The binder covered a largely helical face of a DUF982 domain-containing protein from the Rhizobium/Agrobacterium group. This surface ran from a patch of methionine and alanines, across an arginine-bearing loop, to a helix with exposed acidic side chains.

Target sequence: MQIIWDKPVAAGEKLIFGPLEARRFLSEWPGMKGMNFAAADACVLRALDRRSSPDEARELFEIFLATGERTPDTDYKLAG

The starting design was an antibody Fv: VH: QVQLKQSDAELVKPGASVKISCKASGYNVTSFFLHWVKQKPEQGLDWIGYINFKNGDAKYNEKFKDKVTLTADKSSSTASMHLNSLTSEDSAVYFCKRGSGKLDYWGQGTTLTVSS VL: DILMTQSHKFMSTSVGDRVSITCKASQDIDNFLAWYQQKPGRSPKVLIYSAKFRNTGVPDRFTGSGSGTDFTLTISNVQSEDLTDYFCQQDYSDPDTFGVGTKLELK

Predicted starting complex, target first:
């Protein structure tokens, strides 16, 4: 059974519907991989492995998106 | 503010059963698994398992599957750990915890003493 | 199960010193390692997650390093409140496993 979030997360122009898509987004992330990136990346993997809840992973992913841990390129700012 | 409030210390006899509870507040309990951890005095910690408040499913470390039953009551935001057939090896401090990284929070611990 | 080894159960130091506590995993765990501090009678407190990132409110004298199998928690300018227990935990795979801890004591 696929894991999806009750409500998708907006990452710029993309909608991310669950941990699998979040993992892809993080793996393709061109920006800085700082503390919030690392927390989201780890928890997304734990959620896919059913060791953490999908909602915990969503929260950490949203924190990563909100803190702007990215390159100076503005293409990955959070949708407003 | 997030809080995990555990039940009081227990002193029980070998062979008995006990229930240790953890009441969560300050967050949506269905958004996190609630994990249980055992710590024997001056020893390392053992991960016991978790309970999912959303659907009541539990996952157990194989080491504890015949000792422990985990439950959750969503309406009271309370998780419980039932330990059966107690022996002195079960004497420990038991913690509930949620989350990881920035979201990591621990209960205060419940001391279980199994003594004849 | 992944075995987490802390080779020193006790380490002696003095206030103001620099000390390093080590943790070795029995297999490659990438950066999926946390460091905890635990004071007597209290619950554990996460200091470092993902091998090197300080959690909110943790003083910058605490530094995590390493990846793969070998990890280090370094405490610079040791304070008296730092003289307590430290243990590592892997969250790479089930079951989560912990080191037995290193107790930091006054020399």
């Amino acid at each position: 059974m696929q894991i999806i979030w009750d409500k998708p997360v907006a990452a710029g122009e993309k909608l991310i519907f669950g941990p699998l898509e979040a993992r892809r987004f993080l793996s393709e992330w061109p920006g800085m991989k700082g503390m919030n990136f690392a927390a989201a990346d780890a928890c997304v993997l734990r959620a896919l492995d059913r060791r953490s809840s999908p909602d915990e992973a969503r929260e950490l992913f949203e924190i990563f998106l909100a803190t702007g841990e990215r390159t100076p390129d503005t293409d990955y700012k959070l949708a407003g | 503010q997030v809080q995990l409030k555990q039940s009081d210390a227990e002193l029980v006899k070998p062979g008995a059963s006990v229930k240790i509870s953890c009441k969560a507040s300050g967050y949506n309990v269905t958004s996190f698994f609630l994990h249980w951890v055992k710590q024997k005095p001056e020893q390392g910690l053992d991960w016991i398992g978790y309970i999912n408040f959303k659907n009541g499913d539990a996952k157990y470390n194989e080491k504890f599957k015949d000792k422990v039953t985990l439950t959750a009551d969503k309406s009271s935001s309370t998780a419980s750990m039932h330990l059966n057939s107690l022996t002195s090896e079960d004497s420990a401090v038991y913690f509930c915890k949620r989350g990881s990284g920035k979201l990591d929070y621990w209960g205060q611990g419940t001391t279980l003493t199994v003594s004849s | 199960d992944i075995l987490m080894t802390q080779s020193h159960k006790f380490m002696s130091t003095s206030v103001g010193d620099r000390v390093s506590i080590t943790c070795k995993a029995s297999q490659d765990i990438d950066n999926f390692l946390a460091w905890y501090q635990q004071k007597p009678g209290r619950s554990p407190k996460v200091l470092i997650y993902s091998a090197k990132f300080r959690n909110t409110g943790v003083p910058d004298r605490f530094t995590g390093s390493g990846s793969g199998t070998d990890f280090t928690l370094t405490i610079s300018n040791v304070q008296s409140e730092d003289l307590t227990d430290y243990f590592c935990q892997q969250d790479y795979s089930d079951p989560d496993t912990f080191g037995v801890g290193t107790k930091l004591e006054l020399k």

Binder residues are labelled heavy or light and numbered sequentially along each chain, not by an antibody scheme. All structures and outcomes here were predicted by a model, and none was measured.

## Step 1: light 49 and 53

The replacements were light Y49→W + light F53→N. The framework tyrosine had rested on target A39, and the CDR-L2 phenylalanine had covered target G34, M35 and A38.

The pair ranked lower than the starting design. The tryptophan spread over target M35, A38 and A39, but the asparagine reached only M35. A small polar residue was probably a poor cover for this nonpolar patch, though the tryptophan's bulk may also have mattered.

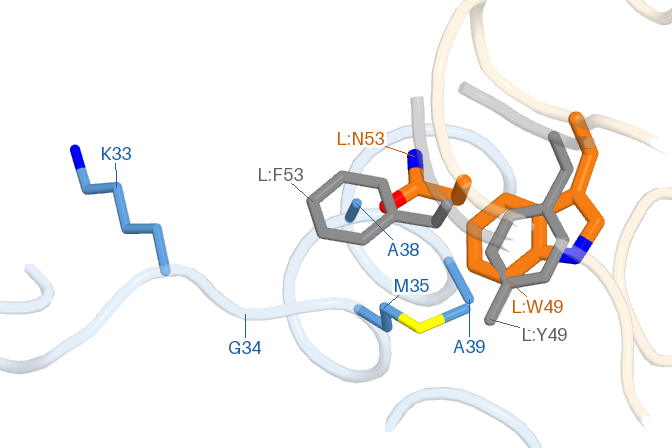
Light Y49→W + light F53→N beside target G34, M35, A38 and A39, with old side chains gray, new ones orange and target residues blue. Dashes in these pictures mark polar contacts in a single prediction; the text follows the consensus of the predictions, so the two can differ.

## Step 2: heavy 33 and light 50

In heavy F33→Q + light S50→R, the old CDR-H1 ring had lain along target R51, S52 and S53, while the serine had only grazed target A38 and A42.

By the model, this variant was far less likely to bind, and it could not be placed reliably on the target. Losing a flat ring against the loop, or crowding the alanines with an arginine, could each have been responsible.

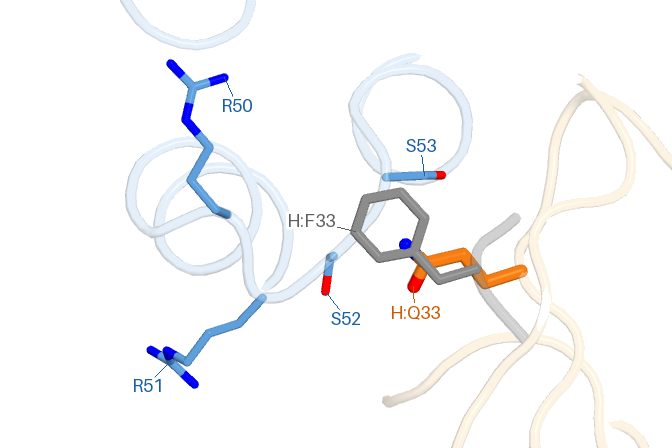
Heavy F33→Q near target R50, R51, S52 and S53.

## Step 3: heavy 100 and light 53

Next came heavy S100→N + light F53→Y. The CDR-H3 serine had hydrogen-bonded to target R46 and E56, and the phenylalanine had covered target G34, M35 and A38.

The combination was predicted to be neutral and was not kept. The asparagine hydrogen-bonded to target S52 and retained the backbone bond to E56, while the tyrosine covered the same patch as before. Heavy K102 traded its hydrogen bond to target N36 for contact with A39. These looked like roughly even exchanges.

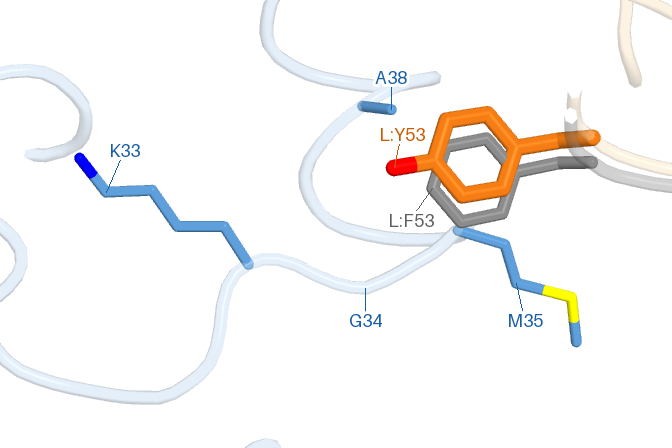
Light F53→Y beside target G34, M35 and A38.

## Step 4: heavy 50 and 99, light 92 and 93

This step combined heavy Y50→E + heavy G99→N + light Y92→Q + light S93→D. Heavy Y50 had hydrogen-bonded to the backbone of target R50 and leaned on R51, to which light Y92 made a backbone hydrogen bond. Heavy G99 had brushed target E56, and light S93 had brushed R51.

Predicted affinity was much lower, and the model settled on no trustworthy arrangement. New acids near the target's arginines apparently did not make up for removing the tyrosines, although no single replacement could be blamed.

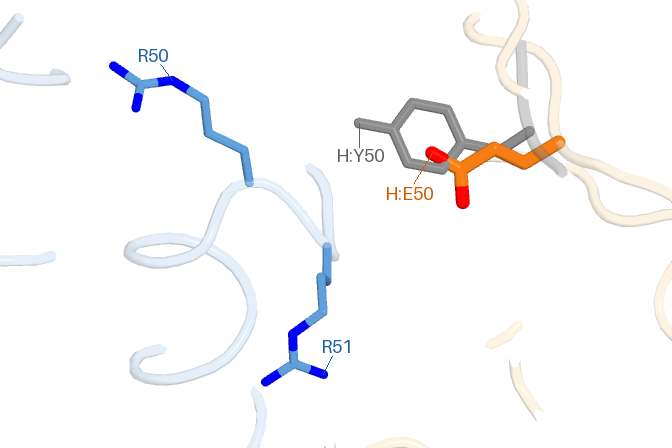
Heavy Y50→E near target R50 and R51.

## Step 5: heavy 100 and light 91

Heavy S100→N + light D91→W changed the serine that bonded to target R46 and E56, along with a CDR-L3 aspartate. That aspartate had formed a salt bridge with target R46 and a backbone hydrogen bond to R51.

The pair was expected to hurt severely, and its binding geometry was uncertain. Since the asparagine had been tolerated in step 3, the tryptophan was the likelier cause: it added bulk and removed the countercharge to target R46.

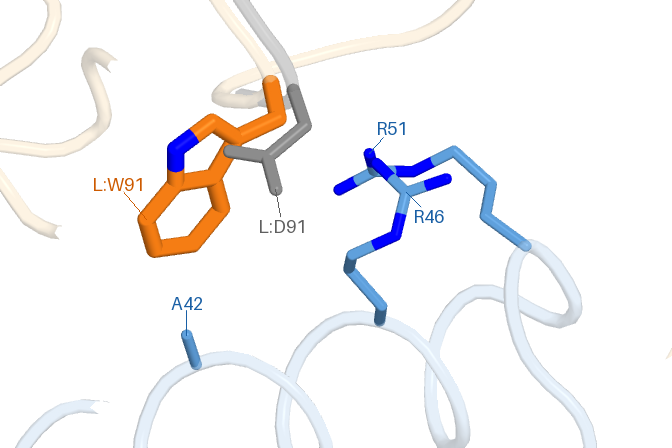
Light D91→W near target A42, R46 and R51.

## Step 6: heavy 31, 33 and 103, light 93

The replacements were heavy S31→Y + heavy F33→Q + heavy L103→R + light S93→M. Heavy S31 had made backbone hydrogen bonds with target S53 and E56 and touched D55. Heavy F33 had lined target R51 to S53, heavy L103 had sat against target E59 and L60, and light S93 had skimmed R51.

This variant ranked far lower, with no dependable model of the complex. It shared heavy F33→Q with step 2, which cast suspicion on that replacement without isolating it.

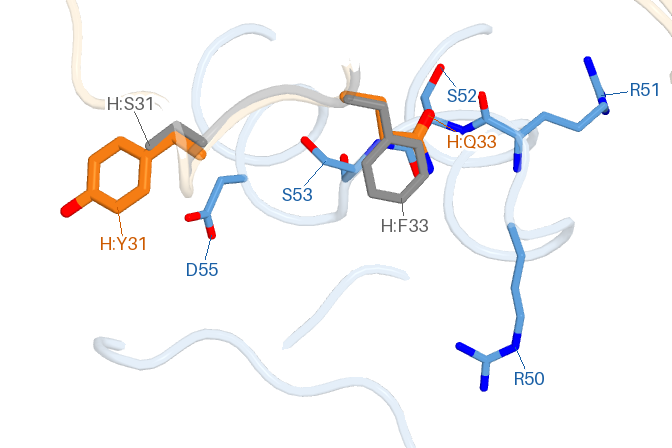
Heavy S31→Y + heavy F33→Q, laid onto the earlier design's pose, near target R51, S52, S53 and D55.

## Step 7: heavy 33 and light 32

Heavy F33→M + light F32→Y altered the ring along target R51 to S53 and a CDR-L1 ring resting on target A42 and L45.

The result was predicted to be deleterious. The methionine touched target S52 and S53 but no longer R51. New hydrogen bonds appeared from the tyrosine to target D41, from heavy S31 to target D55, and from heavy H35 to the target R51 backbone. These gains may have been worth less than an aromatic face against the arginine.

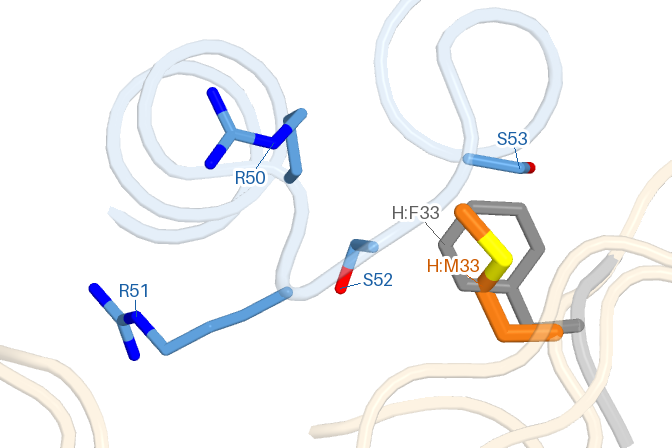
Heavy F33→M near target R51, S52 and S53.

## Step 8: heavy 100 and light 94

Heavy S100→N, again replacing the serine bonded to target R46 and E56, was joined by light D94→L. The aspartate had lain against target R51 without forming a salt bridge.

Predicted affinity was higher, and this became the best design so far. The leucine stayed against target R51, the asparagine touched R46 and kept the backbone bond to E56, and light F32 also reached R46. Heavy K102 shifted from target N36 to A39, as in step 3. That step's neutral result hinted that the leucine mattered here, perhaps because it suited the arginine's hydrocarbon stem better than a partly buried acid did. Neither replacement was tested alone.

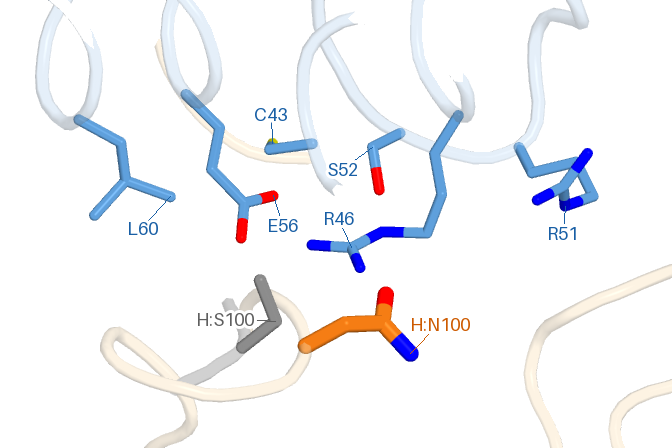
Heavy S100→N among target R46, R51, S52 and E56.

## Step 9: heavy 52 and light 53

Heavy N52→D + light F53→Y was built on the step 8 design. The CDR-H2 asparagine had made no lasting contact, and the phenylalanine had covered target G34, M35 and A38.

The pair was expected to help, and both replacements were carried forward. The aspartate formed a salt bridge with target R50, and the tyrosine preserved the ring's contacts, while light Y49 lost a hydrogen bond to the target M35 backbone. The new charge pair was a plausible explanation, though the tyrosine may have contributed.

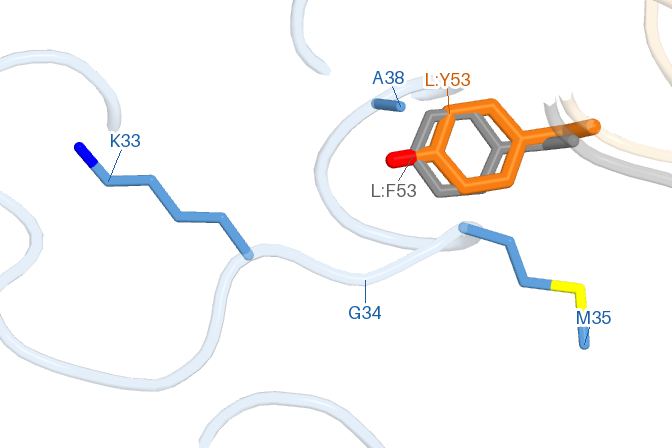
Light F53→Y next to target K33, G34, M35 and A38.

## Step 10: light 92 and 94

Light Y92→N + light L94→Y changed residues that both met target R51, the first through a backbone hydrogen bond and the second through side-chain contact.

The variant ranked far below the best design so far. The backbone bond survived, and the new tyrosine touched target R51 and hydrogen-bonded to its backbone. However, heavy Y50 lost its bond to target R50, light D91 fitted less closely against R46, and light Y53 left G34. Moving the bulk within CDR-L3 may have disturbed the wider fit.

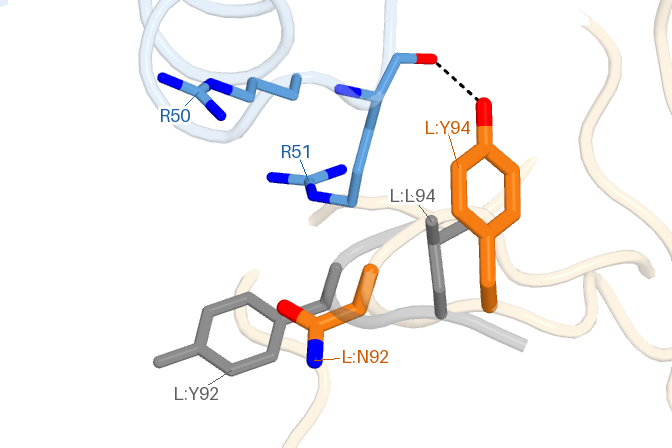
Light L94→Y + light Y92→N near target R50 and R51.

## Step 11: heavy 55 and light 92

In heavy N55→G + light Y92→P, the asparagine had no regular target partner, and the tyrosine had made the backbone bond to target R51.

The model judged this design much less likely to bind. The proline kept that bond and light D91 gained a salt bridge with target R51, but light F32 lost touch with R46. The contacts explained little of so large a drop; either replacement might have changed its loop's shape.

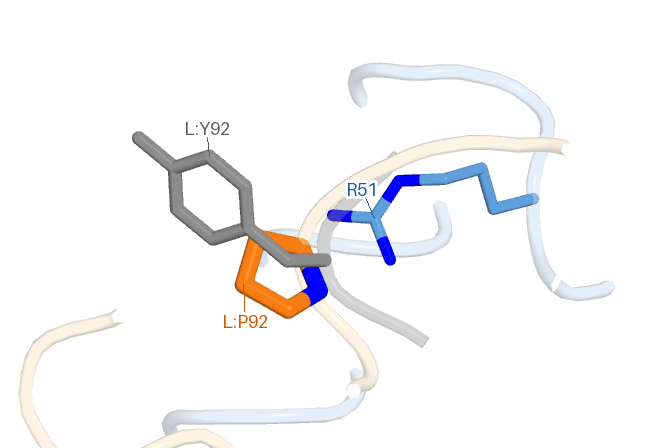
Light Y92→P beside target R51.

## Step 12: heavy 103 and light 52

The next pair was heavy L103→R + light K52→Y. The leucine had sat against target E59 and L60, and the lysine had made no consistent contact.

These were predicted to be strongly deleterious. The arginine formed a salt bridge with target E59 and still touched L60, while the tyrosine stayed clear of the target. Heavy N100 lost its hydrogen bonds to target S52 and E56, and heavy K102 left L60 while bonding to N36. The long, charged side chain may have unsettled CDR-H3.

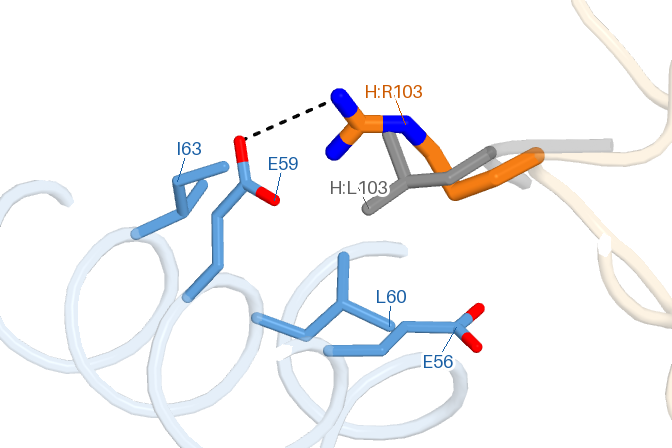
Heavy L103→R near target E56, E59, L60 and I63.

## Step 13: heavy 58, 100 and 103, light 92

This step joined heavy A58→T + heavy N100→Y + heavy L103→R + light Y92→L. The alanine had no steady partner, while the asparagine had touched target R46 and hydrogen-bonded to S52 and E56. The leucine had met target E59 and L60, and light Y92 had bonded to R51 through its backbone.

Predicted affinity fell sharply. Heavy Y100 kept only the contact with target R46, against which light F32 and D91 loosened. The arginine again paired with target E59, light L92 kept the backbone bond, and the threonine made no contact. Lost hydrogen bonds and crowding near target R46 were plausible contributors.

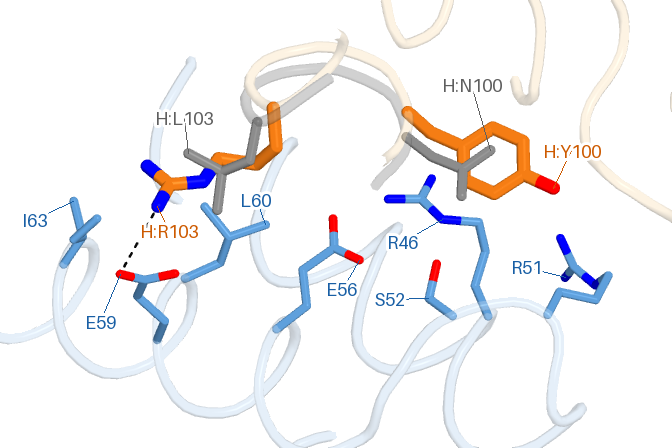
Heavy N100→Y + heavy L103→R near target R46, S52, E56, E59 and L60.

## Step 14: heavy 34, 53, 57 and 104

Heavy L34→M + heavy F53→P + heavy D57→E + heavy D104→E spanned all the heavy CDRs. None of the old residues had persistently touched the target.

The variant ranked higher and became the best design so far. The new residues made no steady contacts either, so the interface did not explain the gain. An effect on loop shape or internal packing was possible.

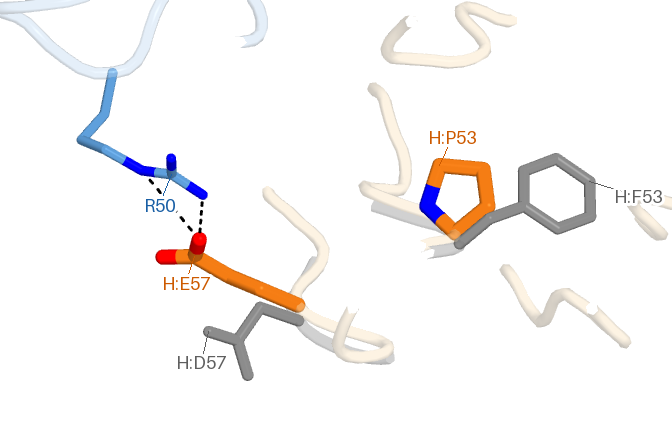
Heavy D57→E + heavy F53→P, shown with target R50.

## Step 15: heavy 32, 33 and 102, light 93

The replacements were heavy F32→L + heavy F33→Y + heavy K102→I + light S93→T. Heavy F32 had rested on target E56, and heavy F33 on R51 to S53. The lysine had hydrogen-bonded to target N36 and touched A39 and L60, while the serine had grazed R51.

The set was expected to hurt greatly. The leucine, tyrosine and threonine kept their predecessors' partners, but the isoleucine reached only target A39, and light D91 loosened against R46. Losing the lysine's reach and polar tip was a possible cause, though not an isolated one.

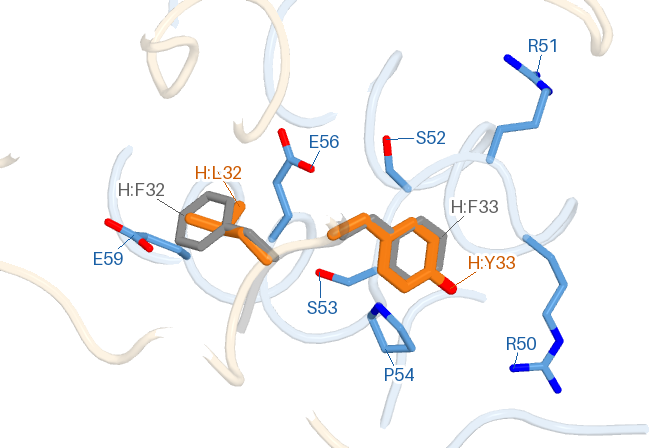
Heavy F33→Y + heavy F32→L near target R51, S52, S53 and E56.

## What the predictions favored

The best design overall came from step 14: VH: QVQLKQSDAELVKPGASVKISCKASGYNVTSFFMHWVKQKPEQGLDWIGYIDPKNGEAKYNEKFKDKVTLTADKSSSTASMHLNSLTSEDSAVYFCKRGNGKLEYWGQGTTLTVSS VL: DILMTQSHKFMSTSVGDRVSITCKASQDIDNFLAWYQQKPGRSPKVLIYSAKYRNTGVPDRFTGSGSGTDFTLTISNVQSEDLTDYFCQQDYSLPDTFGVGTKLELK

It ranked far above the start and had a confidently predicted interface. It carried heavy L34→M + N52→D + F53→P + D57→E + S100→N + D104→E and light F53→Y + D94→L.

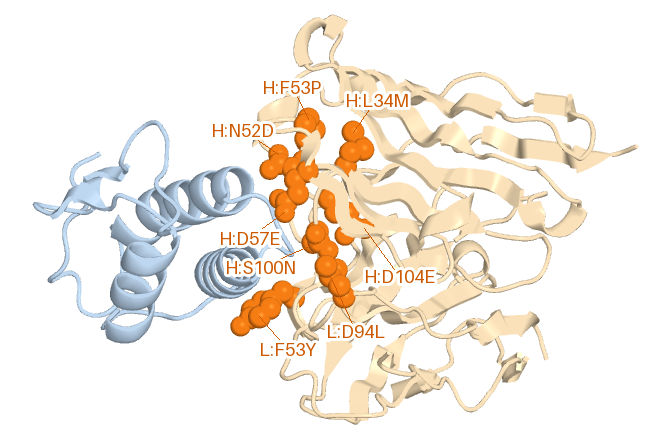
The whole final complex, with the target pale blue, the binder pale orange and side chains that differ from the start as orange spheres.

Because every step changed several residues, these preferences remain inferences. Around target R46 and R51, the predictions favored an acid at light 91, phenylalanine at heavy 33, tyrosines at heavy 50 and light 92, and leucine at light 94. Heavy 100 suited a compact hydrogen-bonding residue that could reach target E56. Aspartate at heavy 52 was also part of a gain, although its salt bridge with target R50 was not among the final contacts.

The target's nonpolar stretch from M35 to L45 was best covered by rings at light 32, 49 and 53. Along the acidic helix, the best design kept heavy S31 and F32 against target E56, heavy L103 against E59 and L60, and heavy K102 spanning N36 and L60. Heavy K54 paired with target D6 and D55.

The predictions argued against removing the rings at heavy 33 or light 92, placing bulky aromatics at light 91 or heavy 100, and putting arginine at heavy 103. A new salt bridge or hydrogen bond often failed to raise predicted affinity when existing contacts were lost along with it.